# Fitting a helical minibinder to HUB1

How can a small protein cover a greasy patch without stranding the charges around it? On the ubiquitin-like modifier HUB1, this site mixes valines and a leucine with lysines, aspartates and exposed backbone. A binder has to displace water from the former while accommodating the latter.

Target sequence: MIEVIVNDRLGKKLRVKCLSTDSVGDLKKVLAVQLGTAHGKVALHKGGVNLKDHISLDDYEVHDGTYLELYYL

Starting binder, 88 residues: DEEEEEEILKKLRKKAIEIFKLLFEILEKSGFLNEDVVEIIQIFFNMVMRVLNDDESEETVEEKIEDVIELFSQLIEVIERYLERADQ

All structures and effects here are computed, with outcomes drawn from comparing predicted interfaces rather than from measurement.

The binder presents two helices. Helix 2 runs from the target's Leu19 and Asp22 to its Lys29, Val30 and Val33, while helix 3 meets the target's Met1, Val16, Lys17, Val33 and Gln34. Every substitution is in the binder, and each candidate is compared with the parent, the best design so far.

## Gln74 to Lys, Arg81 to Ile

Q: This candidate binds better than its parent. Agree or disagree?

A: Disagree; it is predicted to bind far worse, with no reliable placement on HUB1. Gln74 lies against target Val16 and Lys17 and hydrogen-bonds to the Lys17 backbone, whereas Arg81 only grazes target Gln34. Replacing that amide with a positive charge beside a lysine may be the larger problem.

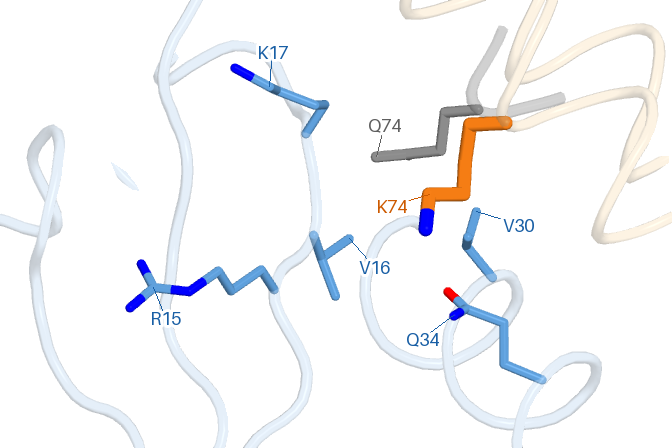
Gln74 to Lys near target Val16 and Lys17, with the old side chain gray, the new one orange and target residues blue. The close-ups each come from a single predicted structure, whose polar contacts are dashed; a bond that most other predictions lack is treated as absent in the text.

## Leu71 to Lys, Tyr82 to Phe

Q: What do these substitutions do to the strength of the complex?

A: They weaken it greatly in the prediction, leaving no dependable arrangement. In the parent, Leu71 rests on target Met1 and Tyr82 on target Val33. Phenylalanine keeps the ring, so the likelier cost is putting a charge against methionine.

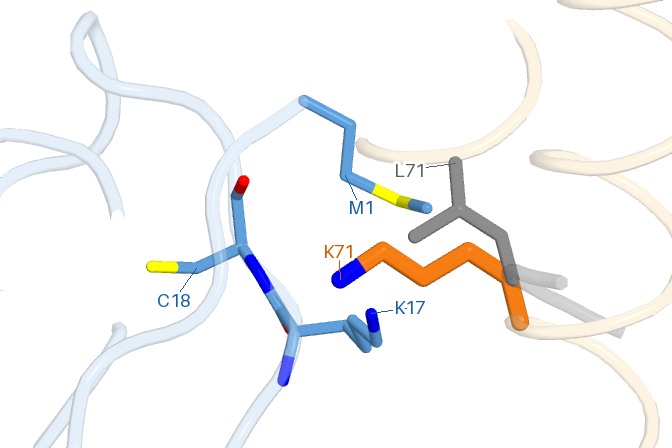
Leu71 to Lys beside target Met1, Lys17 and Cys18.

## Ile40 to Leu, Val78 to Ile

Q: Is this pair worth making?

A: Probably, yes. A large gain in binding is predicted, and this candidate becomes the parent. Leu40 still covers target Val30 and Val33, and Ile78 still meets target Val33 and Gln34. Binder Ile43 now reaches Val30 too, while Tyr82 eases off Val33. Different branching and an extra carbon may fill the hydrophobic patch more snugly, though neither substitution can be credited alone.

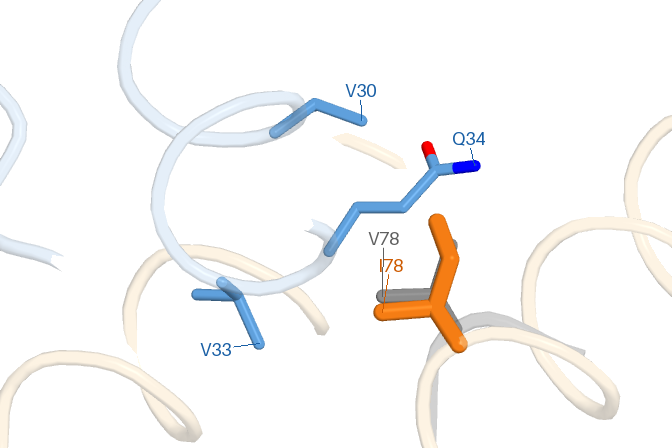
Val78 to Ile beside target Val30, Val33 and Gln34.

## Asp36 to Glu, Ile43 to Val, Arg50 to Lys

Q: Is this candidate going to bind the target worse?

A: No, it is predicted to bind better, and all three substitutions carry forward into the new parent. Asp36 only brushes target Val33, but the longer Glu36 reaches target Ala38 and His39, hydrogen-bonding to the histidine's backbone and side chain. Val43 keeps target Asp26 and Lys29 but gives up Val30. Lys50 retains the salt bridge to target Asp22 and now hydrogen-bonds to the backbone of target Thr21. Glutamate's reach is a plausible, unisolated source of the gain.

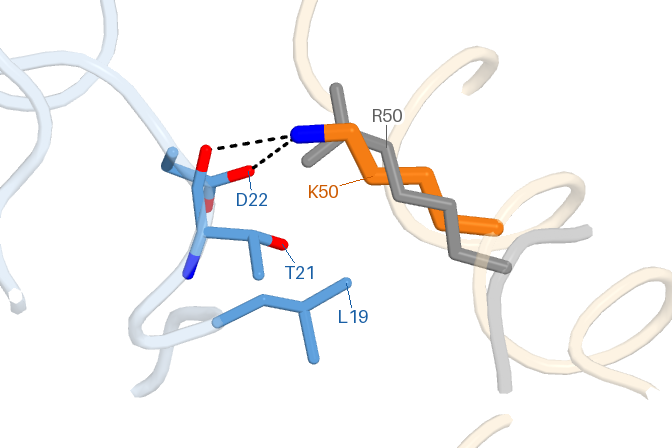
Arg50 to Lys beside target Leu19, Thr21 and Asp22.

## Lys50 to His, Gln74 to Asn

Q: How do these substitutions alter recognition of the target?

A: Predicted recognition worsens sharply. His50 still touches target Leu19 but loses the Asp22 salt bridge and the Thr21 hydrogen bond. Asn74 loses target Val16 and the bond to the Lys17 backbone. Both side chains seem too short, and histidine is also mostly uncharged.

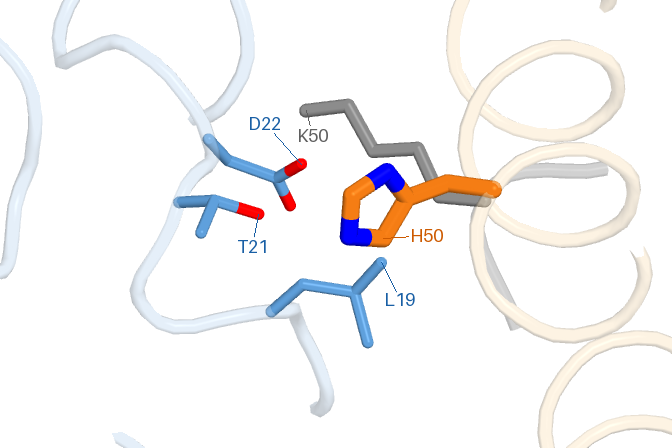
Lys50 to His beside target Leu19, Thr21 and Asp22.

## Ile41 to Leu, Tyr82 to Phe

Q: This candidate outbinds the parent. Agree or disagree?

A: Disagree; predicted binding is about equal, so the parent stays. Position 41 has no lasting contact with HUB1 in either form, and either ring at 82 merely skims target Val33.

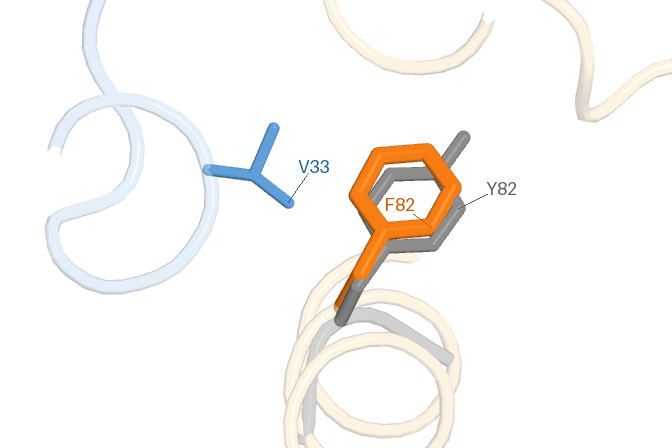
Tyr82 to Phe beside target Val33.

## Glu56 to Lys, Tyr82 to Phe

Q: What does this pair do to the strength of the complex?

A: Nothing notable is predicted. Position 56 is in a loop and does not engage the target with either charge. Phe82 settles onto target Val33 without evident benefit. Its tolerance here suggests that Lys71 caused the earlier failure, although that parent differed.

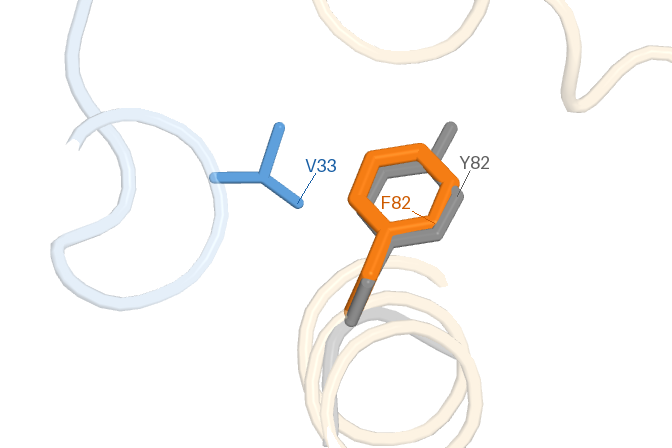
Tyr82 to Phe with target Val33.

## Glu36 to Met, Glu39 to Arg, Arg85 to Asn

Q: Are these substitutions worth making?

A: Probably not; binding is predicted to fall steeply. Met36 lies on target Val33, giving up the hydrogen bonds to target His39. Arg39 bonds to that histidine but cannot form a salt bridge with target Lys29. Asn85 loses arginine's bond to the Val33 backbone. Extra packing by binder Val43 and Tyr82 apparently cannot offset these polar losses.

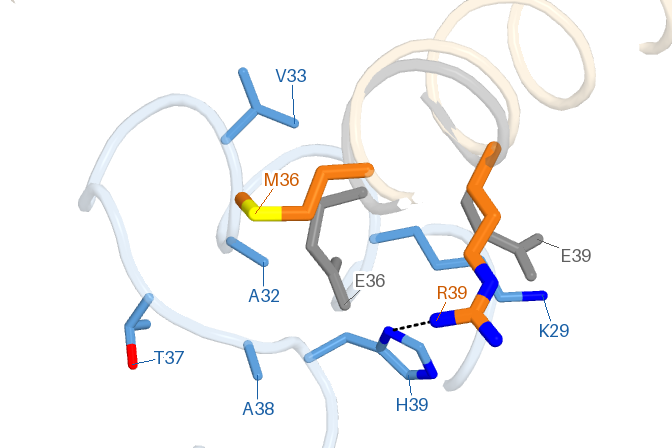
Glu36 to Met and Glu39 to Arg near target Lys29, Val33 and His39.

## Glu70 to Pro, Leu71 to Gln

Q: Will this candidate bind worse?

A: Yes, far worse in the prediction. Pro70 keeps target Lys17 but loses Met1, which Gln71 still touches with a more polar side chain. Proline may distort helix 3, and the effects spread: binder Lys50 loses its bond to target Thr21, and Glu36 its packing against target His39.

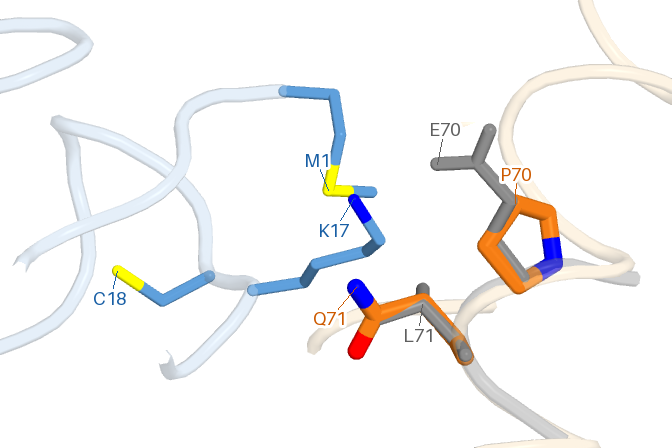
Glu70 to Pro and Leu71 to Gln beside target Met1, Lys17 and Cys18.

## Ser30 to Glu, Glu70 to Gln

Q: How does this pair alter recognition?

A: Predicted recognition is essentially unchanged. Binder position 30, in helix 1, stays clear of the target. Gln70 lies against target Met1 and Lys17 just as glutamate does, suggesting that the charge here is dispensable.

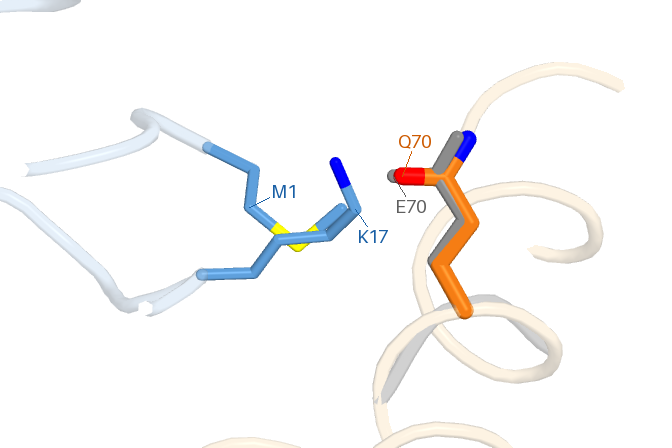
Glu70 to Gln beside target Met1 and Lys17.

## Glu36 to Arg, Leu71 to Phe

Q: This candidate is the better binder. Agree or disagree?

A: Disagree; it is predicted to bind worse. Phe71 extends its contact from target Met1 to Lys17, Cys18 and Leu19. However, Arg36 leaves target His39 for the Thr37 backbone, and binder Glu39 loses its salt bridge to target Lys29. Broader contact does not ensure a gain, though the pairing hides phenylalanine's own effect.

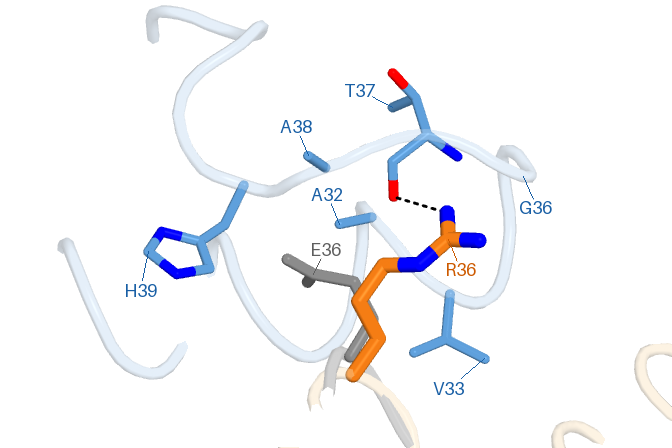
Glu36 to Arg near target Thr37, Ala38 and His39.

## Glu36 to Lys, Lys50 to Glu, Tyr82 to Phe

Q: What do these substitutions do to the complex?

A: They are predicted to weaken it severely, and no trustworthy binding position emerges. Lys36 cannot accept hydrogen bonds from target His39 as glutamate can, and Glu50 would face the like charge of target Asp22. Since Phe82 is tolerated in this parent, the charge reversals are the likely causes.

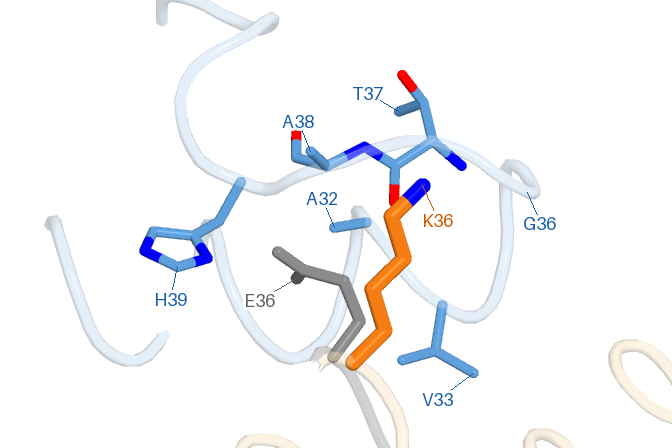
Glu36 to Lys, overlaid on the parent's pose, near target Ala38 and His39.

## Val37 to Phe, Glu39 to His, Phe44 to Asn

Q: Is this combination worth making?

A: Probably not; predicted binding drops sharply and the docking becomes uncertain. Asn44 replaces a ring that covers target Val30 with a small polar group. Position 39 loses the charge that pairs with target Lys29, and Phe37 adds bulk where valine just grazes target Val33. Losing hydrophobic cover is one plausible cause.

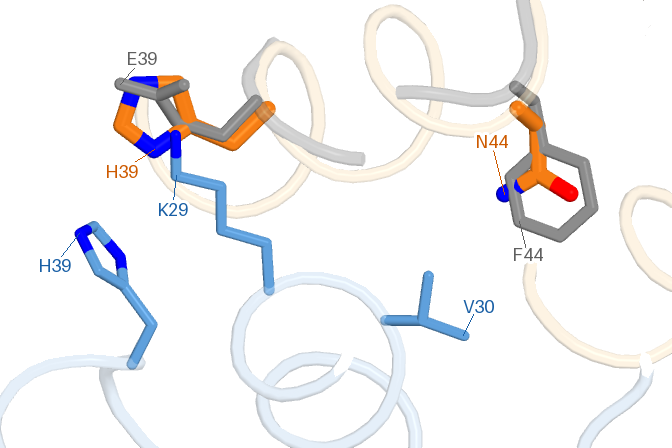
Glu39 to His and Phe44 to Asn, overlaid on the parent's pose, near target Lys29, Val30 and His39.

## Glu39 to Ala, Asp67 to Ser

Q: Is this candidate going to bind worse?

A: No, about equally by prediction, and the parent stays. Ala39 still touches target Lys29, and Ser67 still touches target Met1. The salt bridge disappears at little apparent cost, perhaps because water competes well for exposed charges.

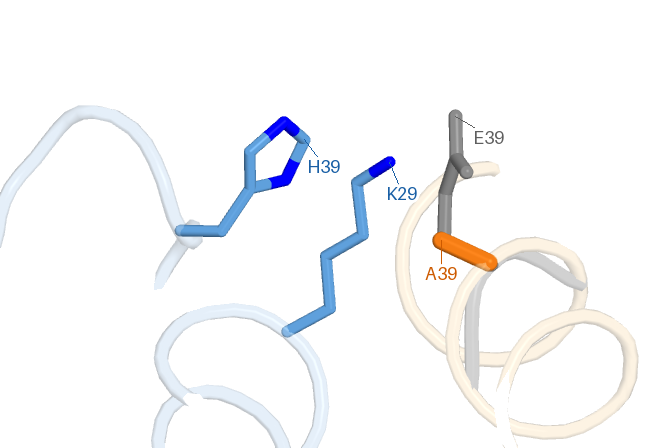
Glu39 to Ala near target Lys29 and His39.

## Asp67 to His, Gln74 to Asp

Q: How do these substitutions alter recognition?

A: Modelled recognition becomes far worse, with no convincing docked structure. His67 brings a ring to the contact with target Met1. Asp74 is shorter than glutamine and lacks its amide, so it probably cannot keep the bond to the target's Lys17 backbone, however attractive the opposite charges look.

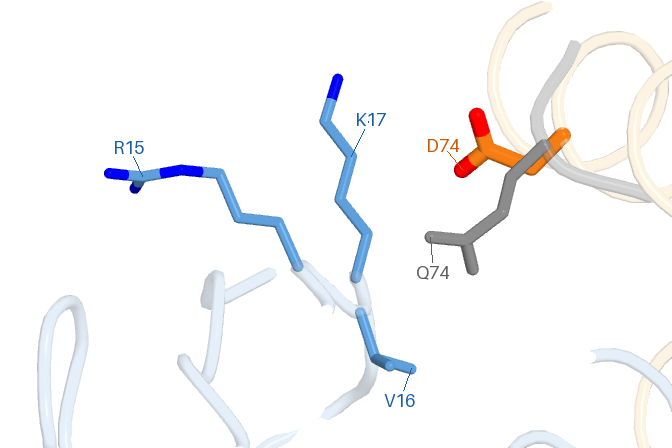
Gln74 to Asp beside target Arg15, Val16 and Lys17.

## Glu36 to Phe, Val43 to Asn

Q: This candidate binds better than the parent. Agree or disagree?

A: Disagree; it is predicted to bind far worse. Phe36 loses the bonds to target His39 and hardly meets Val33, while Asn43 only brushes target Asp26, Lys29 and Val30. Binder Leu40, Met47 and Lys50 also shed contacts, suggesting that helix 2 loosens along its length.

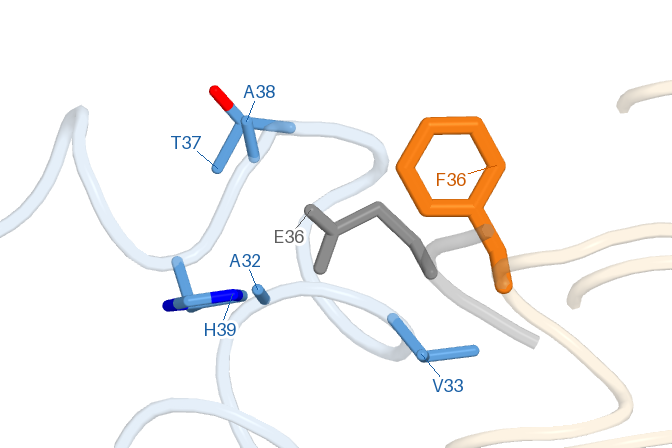
Glu36 to Phe near target Val33, Ala38 and His39.

## What HUB1 asks of a binder

The best design carries Asp36 to Glu, Ile40 to Leu, Ile43 to Val, Arg50 to Lys and Val78 to Ile. It is predicted to bind far better than the start, with a confidently modelled interface.

Final binder: DEEEEEEILKKLRKKAIEIFKLLFEILEKSGFLNEEVVELIQVFFNMVMKVLNDDESEETVEEKIEDVIELFSQLIEIIERYLERADQ

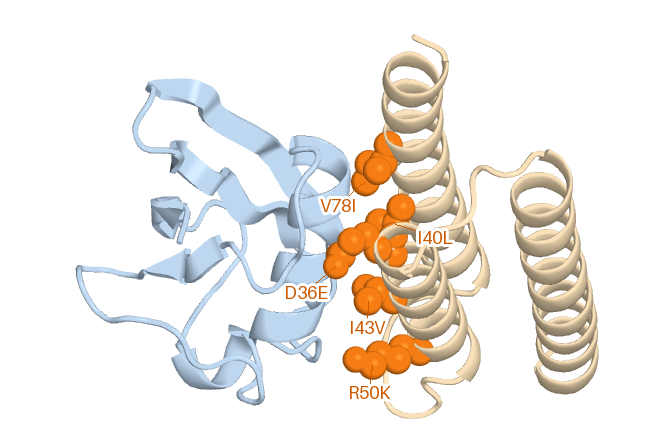
The final complex, with HUB1 pale blue, the binder pale orange and side chains that differ from the start as orange spheres.

The predictions favor a hydrophobic center: binder Leu40, Phe44 and Ile78 over the target's Val30 and Val33, with Val43 alongside. Binder Met47 and Val51, never varied, cover target Leu19, and Leu71 meets target Met1.

Around this center, they favor long polar side chains: glutamate at binder position 36 for target His39, a positive charge at 50 for target Asp22, and glutamine at 74 for the target's Lys17 backbone. The acidic charges at binder positions 39, 67 and 70 appear optional, and 82 accepts either tyrosine or phenylalanine.

The predictions argue against shortening the side chains at 36, 50 and 74 or reversing their charges, against polar residues at 43, 44 or 71, and against proline within helix 3. Because every candidate combines substitutions, these preferences for individual positions remain inferences.